Target, the immunity protein Imm1 from Eubacteriales: MLVCANNGNFPANDKDELKTALNAACGEIWLGEGTDSYPCMAILCCEDGASINYFESEGGTAYVSIGDKTRHGTIDVNIDGEVYQLSRGQIVPEEKILEIAEAFMNEMKLPECVEWEKI
Starting binder, a nanobody: EVQLQASGGGFVQPGGSLRLSCAASGYSYNYLAIGWFRQAPGKEREFVSAIEILERGNTYYADSVKGRFTISRDNSKNTVYLQMNSLRAEDTATYYCAPLRGTYEEWKRGESDYWGQGTQVTVSS

In silico complex, binder last:
Amino acid sequence: MLVCANNGNFPANDKDELKTALNAACGEIWLGEGTDSYPCMAILCCEDGASINYFESEGGTAYVSIGDKTRHGTIDVNIDGEVYQLSRGQIVPEEKILEIAEAFMNEMKLPECVEWEKI
Amino acid sequence: EVQLQASGGGFVQPGGSLRLSCAASGYSYNYLAIGWFRQAPGKEREFVSAIEILERGNTYYADSVKGRFTISRDNSKNTVYLQMNSLRAEDTATYYCAPLRGTYEEWKRGESDYWGQGTQVTVSS
Repeated sequence: MLVCANNGNFPANDKDELKTALNAACGEIWLGEGTDSYPCMAILCCEDGASINYFESEGGTAYVSIGDKTRHGTIDVNIDGEVYQLSRGQIVPEEKILEIAEAFMNEMKLPECVEWEKI
Repeated sequence: EVQLQASGGGFVQPGGSLRLSCAASGYSYNYLAIGWFRQAPGKEREFVSAIEILERGNTYYADSVKGRFTISRDNSKNTVYLQMNSLRAEDTATYYCAPLRGTYEEWKRGESDYWGQGTQVTVSS
């Protein structure tokens, strides 16, 4: 597993290495077997969690995380000078980020520990 | 909600070049890509090219434009460009940009949640 971010690429082969890599990563965070492999995940962090995208294949089906469905509206996040609008309902809490990332690392498929919406 | 505005069309002779611009007023992770489509009078709208929103974004081209058109983006200006080279009479159409969801196969069918105003490209000898 490779954790790719704006500030570098961080290998991770177990839960402790994954936690260390995610803590070190800044900006737009990508998980995969390599820098251009599928499946892969993108993690966009904000103050109260992250919005997570899962990409099954190039040009194929993609998914976005479902967090608290009662939350409405959007939040702006600035990642390396670029502003992204995240739906508040897509944000999973911080404690779920590692759980989702670990499930992906171990199984290399859509994690079942969270709900997903097809894009 | 993303809002897209296409511009840069014009009249050009065969073999000429034009660059189209698609200005966005924000990005949303509810859309995977920004794509270019074109429609000639009396024809169905057809897919031209797309670029994925994220940093690993792949580019996609219809076979009829591959090698002649190049899609790119400038994130500092929230703008996607379509560089059109070696233009032919059959490239004459109104060109639209649109946000894209779903799969590449669905994009090729010309499906989008929103269509802005297009920009006219006319290639004539």

Residues are numbered sequentially along each chain as shown. Immunity proteins protect bacteria from toxins. Everything said here about structure or binding was computed by a model; none of it was measured.

The site on Imm1 was built mostly from strands and the loops beside them. In the starting design, the nanobody's first loop (CDR1) lay over the strands: its Tyr29 rested against target Leu44 and Tyr84, Asn30 hydrogen-bonded to Gln90, and Leu32 met Ala62 and Ile119. The second loop (CDR2) reached target Glu28, Trp30, Thr35, Tyr38, Phe55 and Glu58. The third (CDR3) ran along Gly59, Gly60 and Ile119, partly through backbone-to-backbone hydrogen bonds. Each mutant below was made from the incumbent, the best design up to that point, and compared with it.

## Mutant 1: G102I

Gly102 sits in CDR3, where its backbone hydrogen-bonded to the backbone of target Ile119. The swap put a bulky, branched side chain where there had been none. The mutant is expected to be a much weaker binder, so the starting design remained the incumbent. The model could not settle on a way for it to dock, leaving no contacts to read. Crowding by the new side chain is a plausible reason.

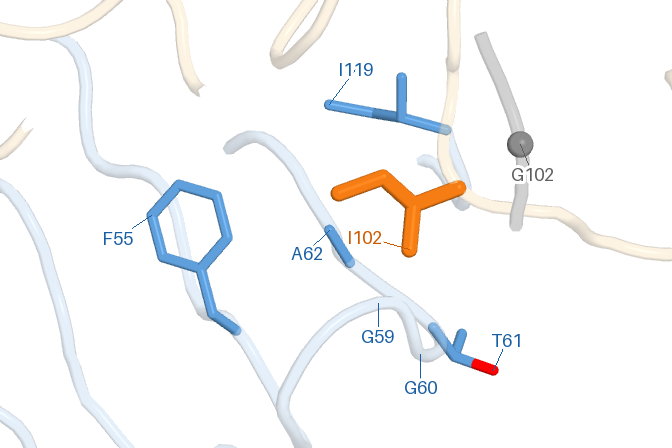
G102I, with the old side chain in gray, the new one in orange and target residues, including Gly59, Gly60 and Ile119, in blue. In every panel, a dashed line is a polar contact in that particular model; the text counts only contacts that most of the models share.

## Mutant 2: Y29V

Tyr29 in CDR1 lay against target Leu44 and Tyr84. The swap traded its aromatic ring for a small hydrophobic side chain. Predicted binding was about unchanged, and the incumbent stayed. Val29 rested on target Leu86, while its backbone hydrogen-bonded to Asn53 and to the backbone of Gln85. Nearby, binder Tyr27 met Tyr84 and Arg73 formed a salt bridge with Glu82. These gains may have offset the lost ring.

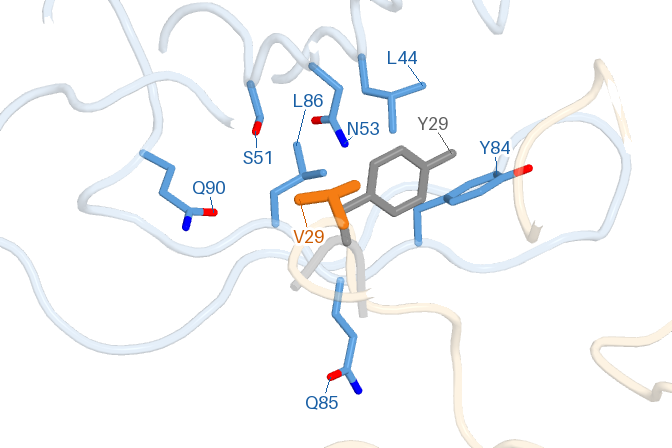
Y29V near target residues Leu44, Asn53, Tyr84, Gln85 and Leu86.

## Mutant 3: L54I

Leu54 in CDR2 rested against target Trp30 and Phe55. The swap kept the side chain hydrophobic and the same size, changing only where it branches. It is computed to be highly unfavorable, and the incumbent was kept. No reliable placement of the binder emerged, so the contacts cannot explain why so modest a change cost so much.

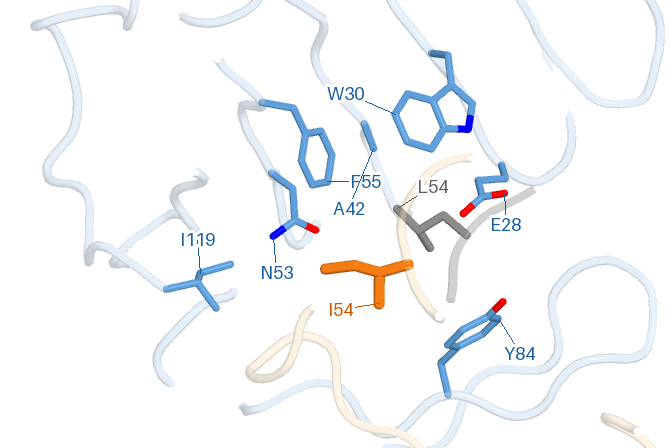
L54I near target residues Glu28, Trp30, Phe55 and Tyr84.

## Mutant 4: Y104I

Tyr104 in CDR3 lay against target Gly59, and the two backbones shared a hydrogen bond. The swap replaced the ring and its hydroxyl with an aliphatic side chain. Predicted binding was weaker, and the incumbent held its place. The model gave no dependable docked structure. Loss of the aromatic surface beside the glycine may have contributed.

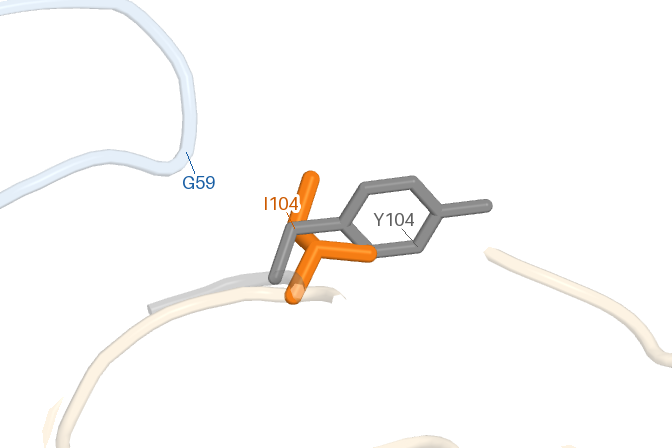
Y104I beside target residue Gly59.

## Mutant 5: T103S

Thr103 in CDR3 touched target Gly60. The swap kept the hydroxyl but removed a methyl group. This mutant is predicted to bind far more weakly, and the incumbent did not change. Again the docking was too uncertain to show what replaced the old contact. The missing methyl may have left the fit against Gly60 too loose.

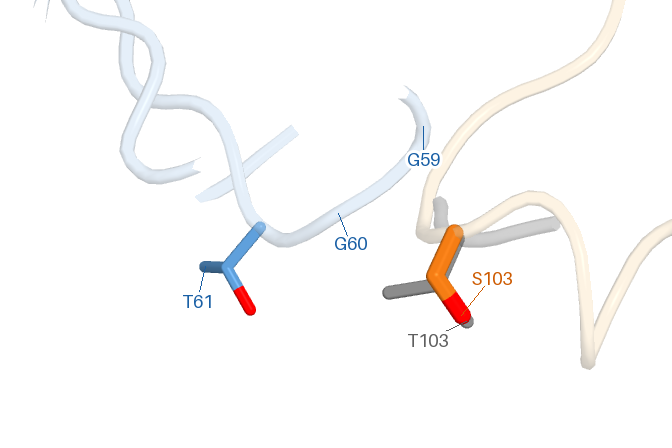
T103S near target residues Gly59, Gly60 and Thr61.

## Mutant 6: T103Y

At the same position, with Thr103 again touching target Gly60, this swap went the other way and brought in a large aromatic side chain. The mutant is expected to be a far weaker binder, so the incumbent stood. The model found no trustworthy pose. Since the smaller serine also failed in prediction, threonine's intermediate size may be what suits this spot.

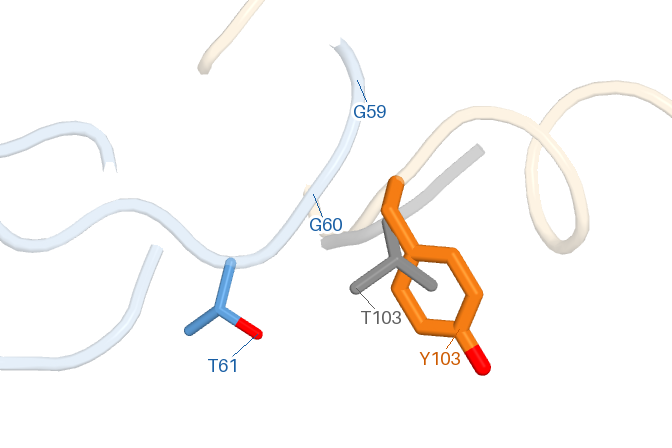
T103Y near target residues Gly59, Gly60 and Thr61.

## Mutant 7: E55R

Glu55 in CDR2 hydrogen-bonded through its backbone to target Glu28, but its side chain sat close to Glu82, another negative charge. The swap reversed the charge. It is computed to be favorable, and E55R became part of the new incumbent. The backbone bond to Glu28 remained, and Arg55 now lay against target Asn6. Binder Arg73 also paired with Glu82. Removing a repulsion and placing a positive charge among acidic residues probably helped.

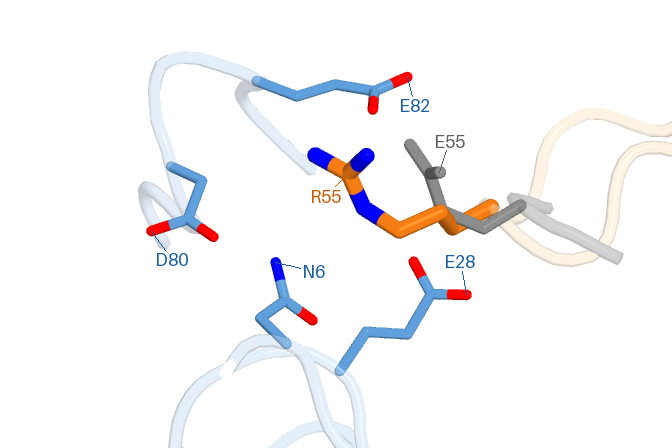
E55R near target residues Asn6, Glu28, Asp80 and Glu82.

## Mutant 8: R56G

Arg56 in CDR2 lay against target Trp30 and Cys40, and its side chain hydrogen-bonded to the backbone of Thr35. The swap removed that side chain entirely. Predicted binding was much weaker, and the incumbent carrying E55R was retained. Gly56 held no lasting contact, and binder Tyr29 and Asn75 lost hydrogen bonds to Gln85 and Glu82. The likeliest reason is that glycine has no side chain to replace arginine's contacts.

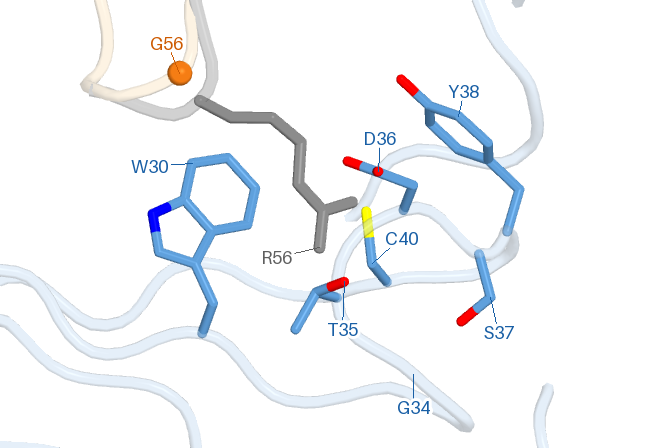
R56G near target residues Trp30, Thr35, Asp36 and Cys40.

## Mutant 9: I53L

Ile53 in CDR2 had no lasting contact with the target. The swap exchanged one hydrophobic side chain for another of equal size but different shape. The mutant is predicted to bind more weakly, so the incumbent was unchanged. Leu53 made only slight contact with target Tyr84; Arg56 gained a contact with Asp36, and Tyr29 lost one with Ser51. These small shifts do not clearly account for the drop.

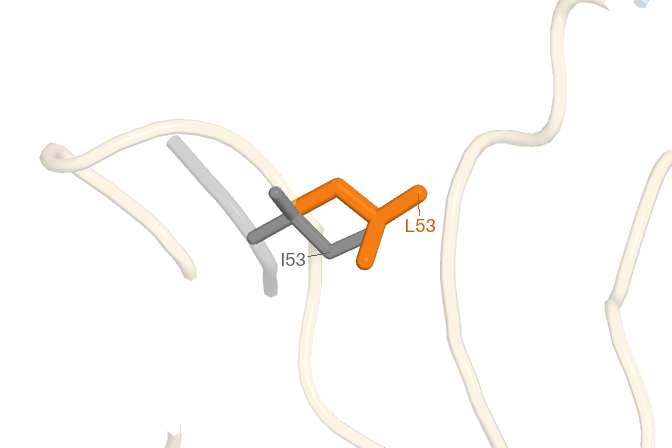
I53L, with no target residue close enough to be drawn.

## Mutant 10: Y104R

Tyr104 still lay against target Gly59 and shared a backbone-to-backbone hydrogen bond with it. This swap put a long, positively charged side chain there. It is computed to be unfavorable, and the incumbent stayed in place. Arg104 kept both contacts with Gly59 and added a salt bridge to Glu58. Elsewhere, though, Asn58 lost its hydrogen bond to Tyr38 and its contact with Glu58. As with isoleucine, the aromatic ring was gone, and the new charge pair apparently did not make up for it.

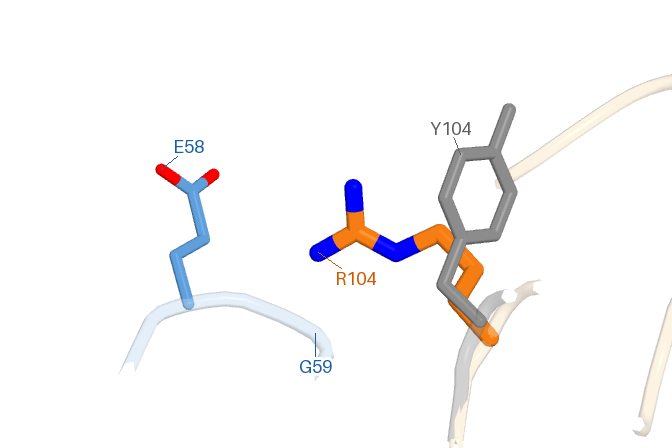
Y104R near target residues Glu58 and Gly59.

## Mutant 11: Y27F

Tyr27 in CDR1 only grazed target Val83 and Gln85. The swap removed its hydroxyl and kept the ring. Predicted binding showed no clear change, and the incumbent remained. Phe27 made a similarly slight contact with Gln85. The hydroxyl had no recorded bond to the target, so there was probably little to lose.

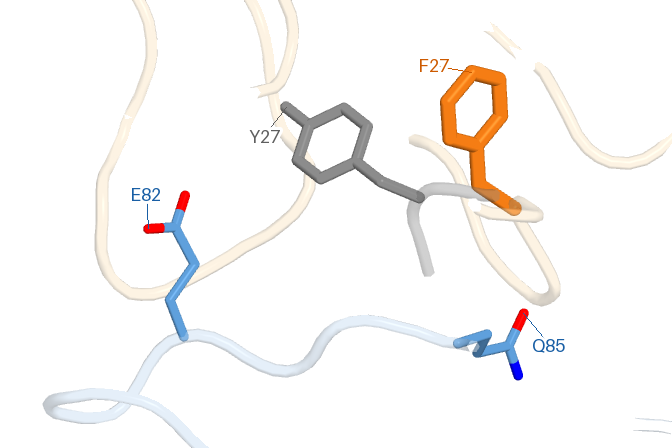
Y27F near target residues Glu82 and Gln85.

## Mutant 12: N58D

Asn58 in CDR2 hydrogen-bonded to target Tyr38 and lay against Glu58. The swap kept the size nearly constant but introduced a negative charge. The mutant is expected to be a much weaker binder, and the incumbent was not replaced. Asp58 kept the bond to Tyr38, yet now sat beside Glu58 with the same charge. Repulsion between the two acids is the likely reason.

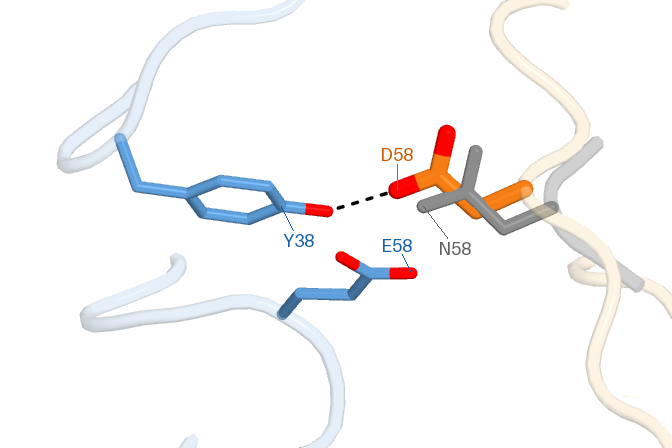
N58D near target residues Tyr38 and Glu58.

## Mutant 13: G26K

Gly26, at the start of CDR1, had no lasting contact with the target. The swap added a long, positively charged side chain. Predicted binding was stronger, and G26K joined E55R in the new incumbent. Lys26 formed a salt bridge with target Asp76 and lay along Val83 and Gln85. Binder Tyr27 settled against Tyr84 and Asn30 bonded to Ser87, while Asn75 lost its contacts with Glu82. The new pairing of opposite charges likely contributed.

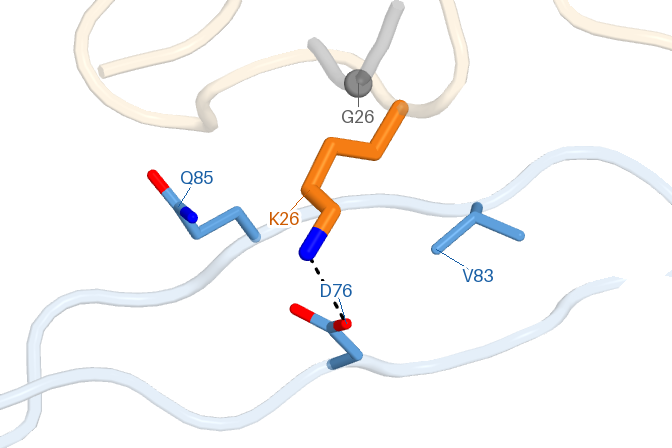
G26K near target residues Asp76, Val83 and Gln85.

## Mutant 14: Y27F

The same swap was now made beside Lys26. In this incumbent, Tyr27 lay against target Tyr84, and its backbone hydrogen-bonded to the backbones of Val83 and Gln85. Predicted binding was again about level, so the incumbent kept tyrosine. Phe27 still rested on Tyr84 and kept the backbone bond to Gln85, but not the one to Val83. The ring seems to do most of what this side chain offers.

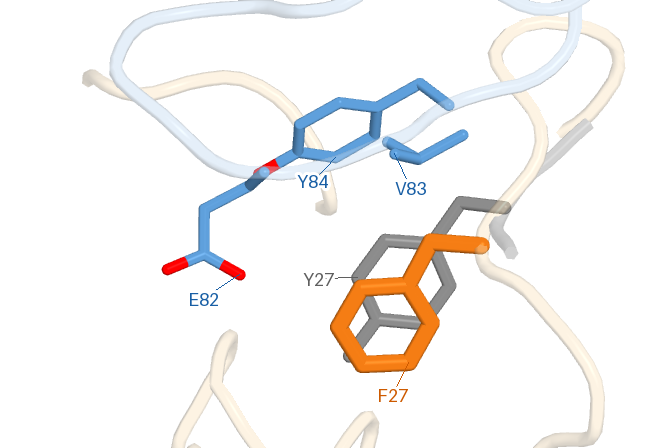
Y27F near target residues Glu82, Val83 and Tyr84.

## Mutant 15: R55W

Arg55 lay against target Glu28 and hydrogen-bonded to it through its backbone. The swap replaced the positive charge with a large, neutral aromatic side chain. It is predicted to bind more weakly, and the incumbent kept Arg55. Trp55 actually touched more of the target, reaching Cys4 and Trp30 as well as Glu28, and its side chain also bonded to Glu28. Meanwhile Asn30 lost its bond to Ser87. Losing a positive charge near acidic residues may have outweighed the added contact.

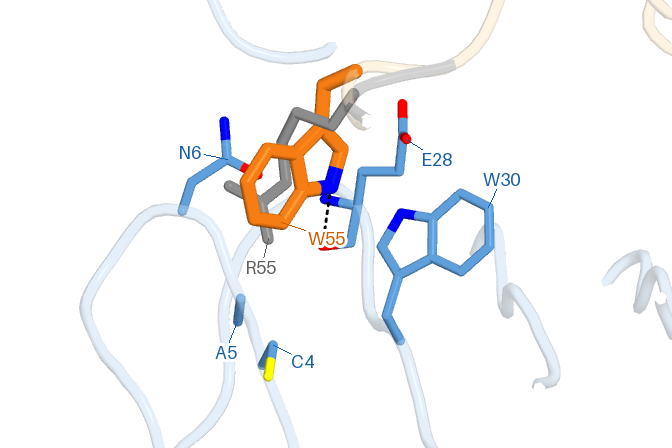
R55W near target residues Cys4, Asn6, Glu28 and Trp30.

## Mutant 16: N58E

Asn58 again hydrogen-bonded to target Tyr38 and lay against Glu58. This swap introduced a negative charge on a longer side chain than aspartate's. It is computed to be highly unfavorable, and the incumbent survived. Glu58 of the binder sat near Glu58 of the target, and the bond to Tyr38 disappeared. Like-charge repulsion fits this result and the earlier one with aspartate.

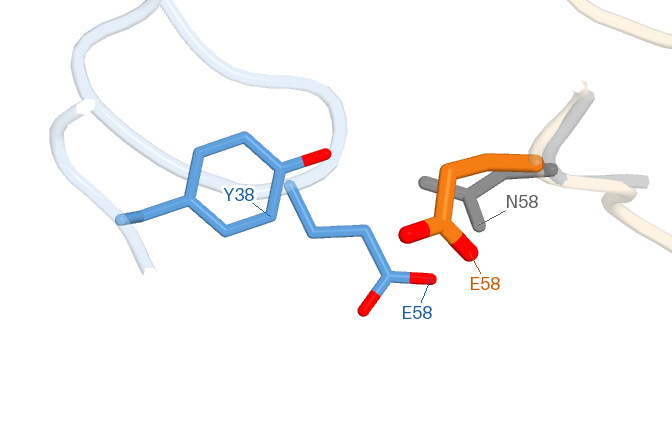
N58E near target residues Tyr38 and Glu58.

## Mutant 17: L54G

Leu54 now lay against target Glu28, Trp30, Phe55 and Tyr84. The swap stripped away the whole side chain. The mutant is expected to be a stronger binder, and L54G joined G26K and E55R in the incumbent. Gly54 itself only brushed Glu28 and Tyr84. Around it, Tyr29 gained a hydrogen bond to Glu28 and contact with Tyr84, and Arg55 bonded to the backbone of Ala5. Removing bulk may have let these neighbors settle better, though the contacts do not prove it.

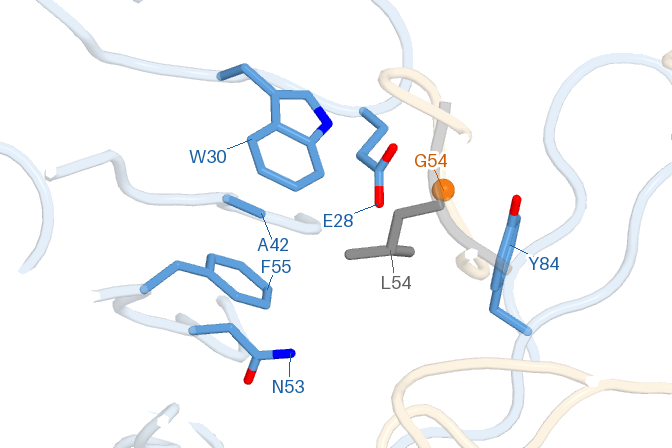
L54G near target residues Glu28, Trp30, Phe55 and Tyr84.

## Mutant 18: G102A

Gly102 still shared its backbone-to-backbone hydrogen bond with target Ile119. The swap added a single methyl group. Predicted binding was far weaker, and the incumbent stood. Ala102 kept only a faint touch on Ile119, without the hydrogen bond, and Arg56 lost its bond to the backbone of Gly34. Even a small side chain seems poorly tolerated here, in line with the isoleucine result.

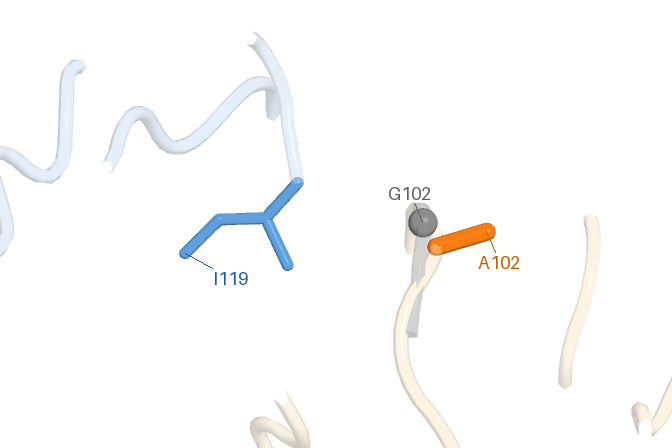
G102A beside target residue Ile119.

## What this target wants from a binder

The best design carried G26K, E55R and L54G, and it is predicted to bind far more tightly than the starting nanobody.

Best design: EVQLQASGGGFVQPGGSLRLSCAASKYSYNYLAIGWFRQAPGKEREFVSAIEIGRRGNTYYADSVKGRFTISRDNSKNTVYLQMNSLRAEDTATYYCAPLRGTYEEWKRGESDYWGQGTQVTVSS

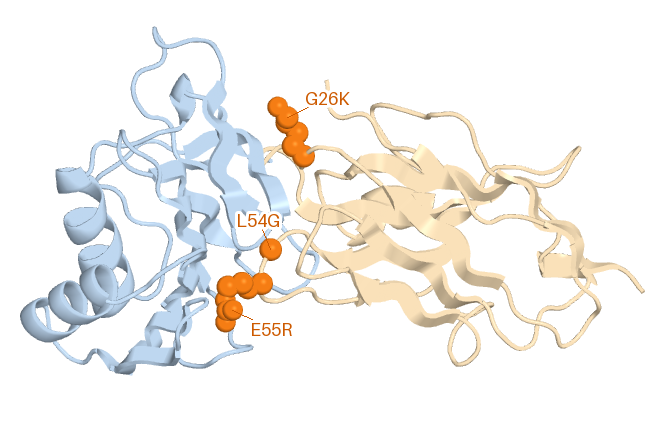
The whole complex, with the target in pale blue, the binder in pale orange and the changed side chains as orange spheres.

The predictions favored positive charge where the binder faces the target's acidic residues. Lysine at 26 paired with Asp76. Arginine at 55 lay near Glu28 and was predicted to do better than either glutamate or tryptophan, even though tryptophan touched more of the surface. Arg56 also appeared important, with its side chain reaching Trp30 and the backbone of the neighboring loop; only glycine was tried in its place.

At 58, the predictions favored a neutral, polar asparagine that can bond to Tyr38 and sit beside Glu58. Both acids tried there were computed to be highly unfavorable, so negative charge is best avoided.

CDR3 tolerated little. Position 102 favored glycine, whose backbone meets that of Ile119, over both alanine and isoleucine. Position 103 favored threonine over a smaller and a larger side chain. Position 104 favored tyrosine against Gly59; neither isoleucine nor arginine matched it, despite arginine's salt bridge.

CDR1 was more forgiving. Phenylalanine served about as well as tyrosine at 27, in two different incumbents, and valine about as well as tyrosine at 29, though that was tested only in the starting design.

Two positions call for caution. At 54, isoleucine looked much worse in the starting design, while glycine looked better once Lys26 and Arg55 were present. Those backgrounds differ, so the safest reading is that a large side chain is not required there. At 53, isoleucine was favored over leucine, for reasons the contacts leave unclear.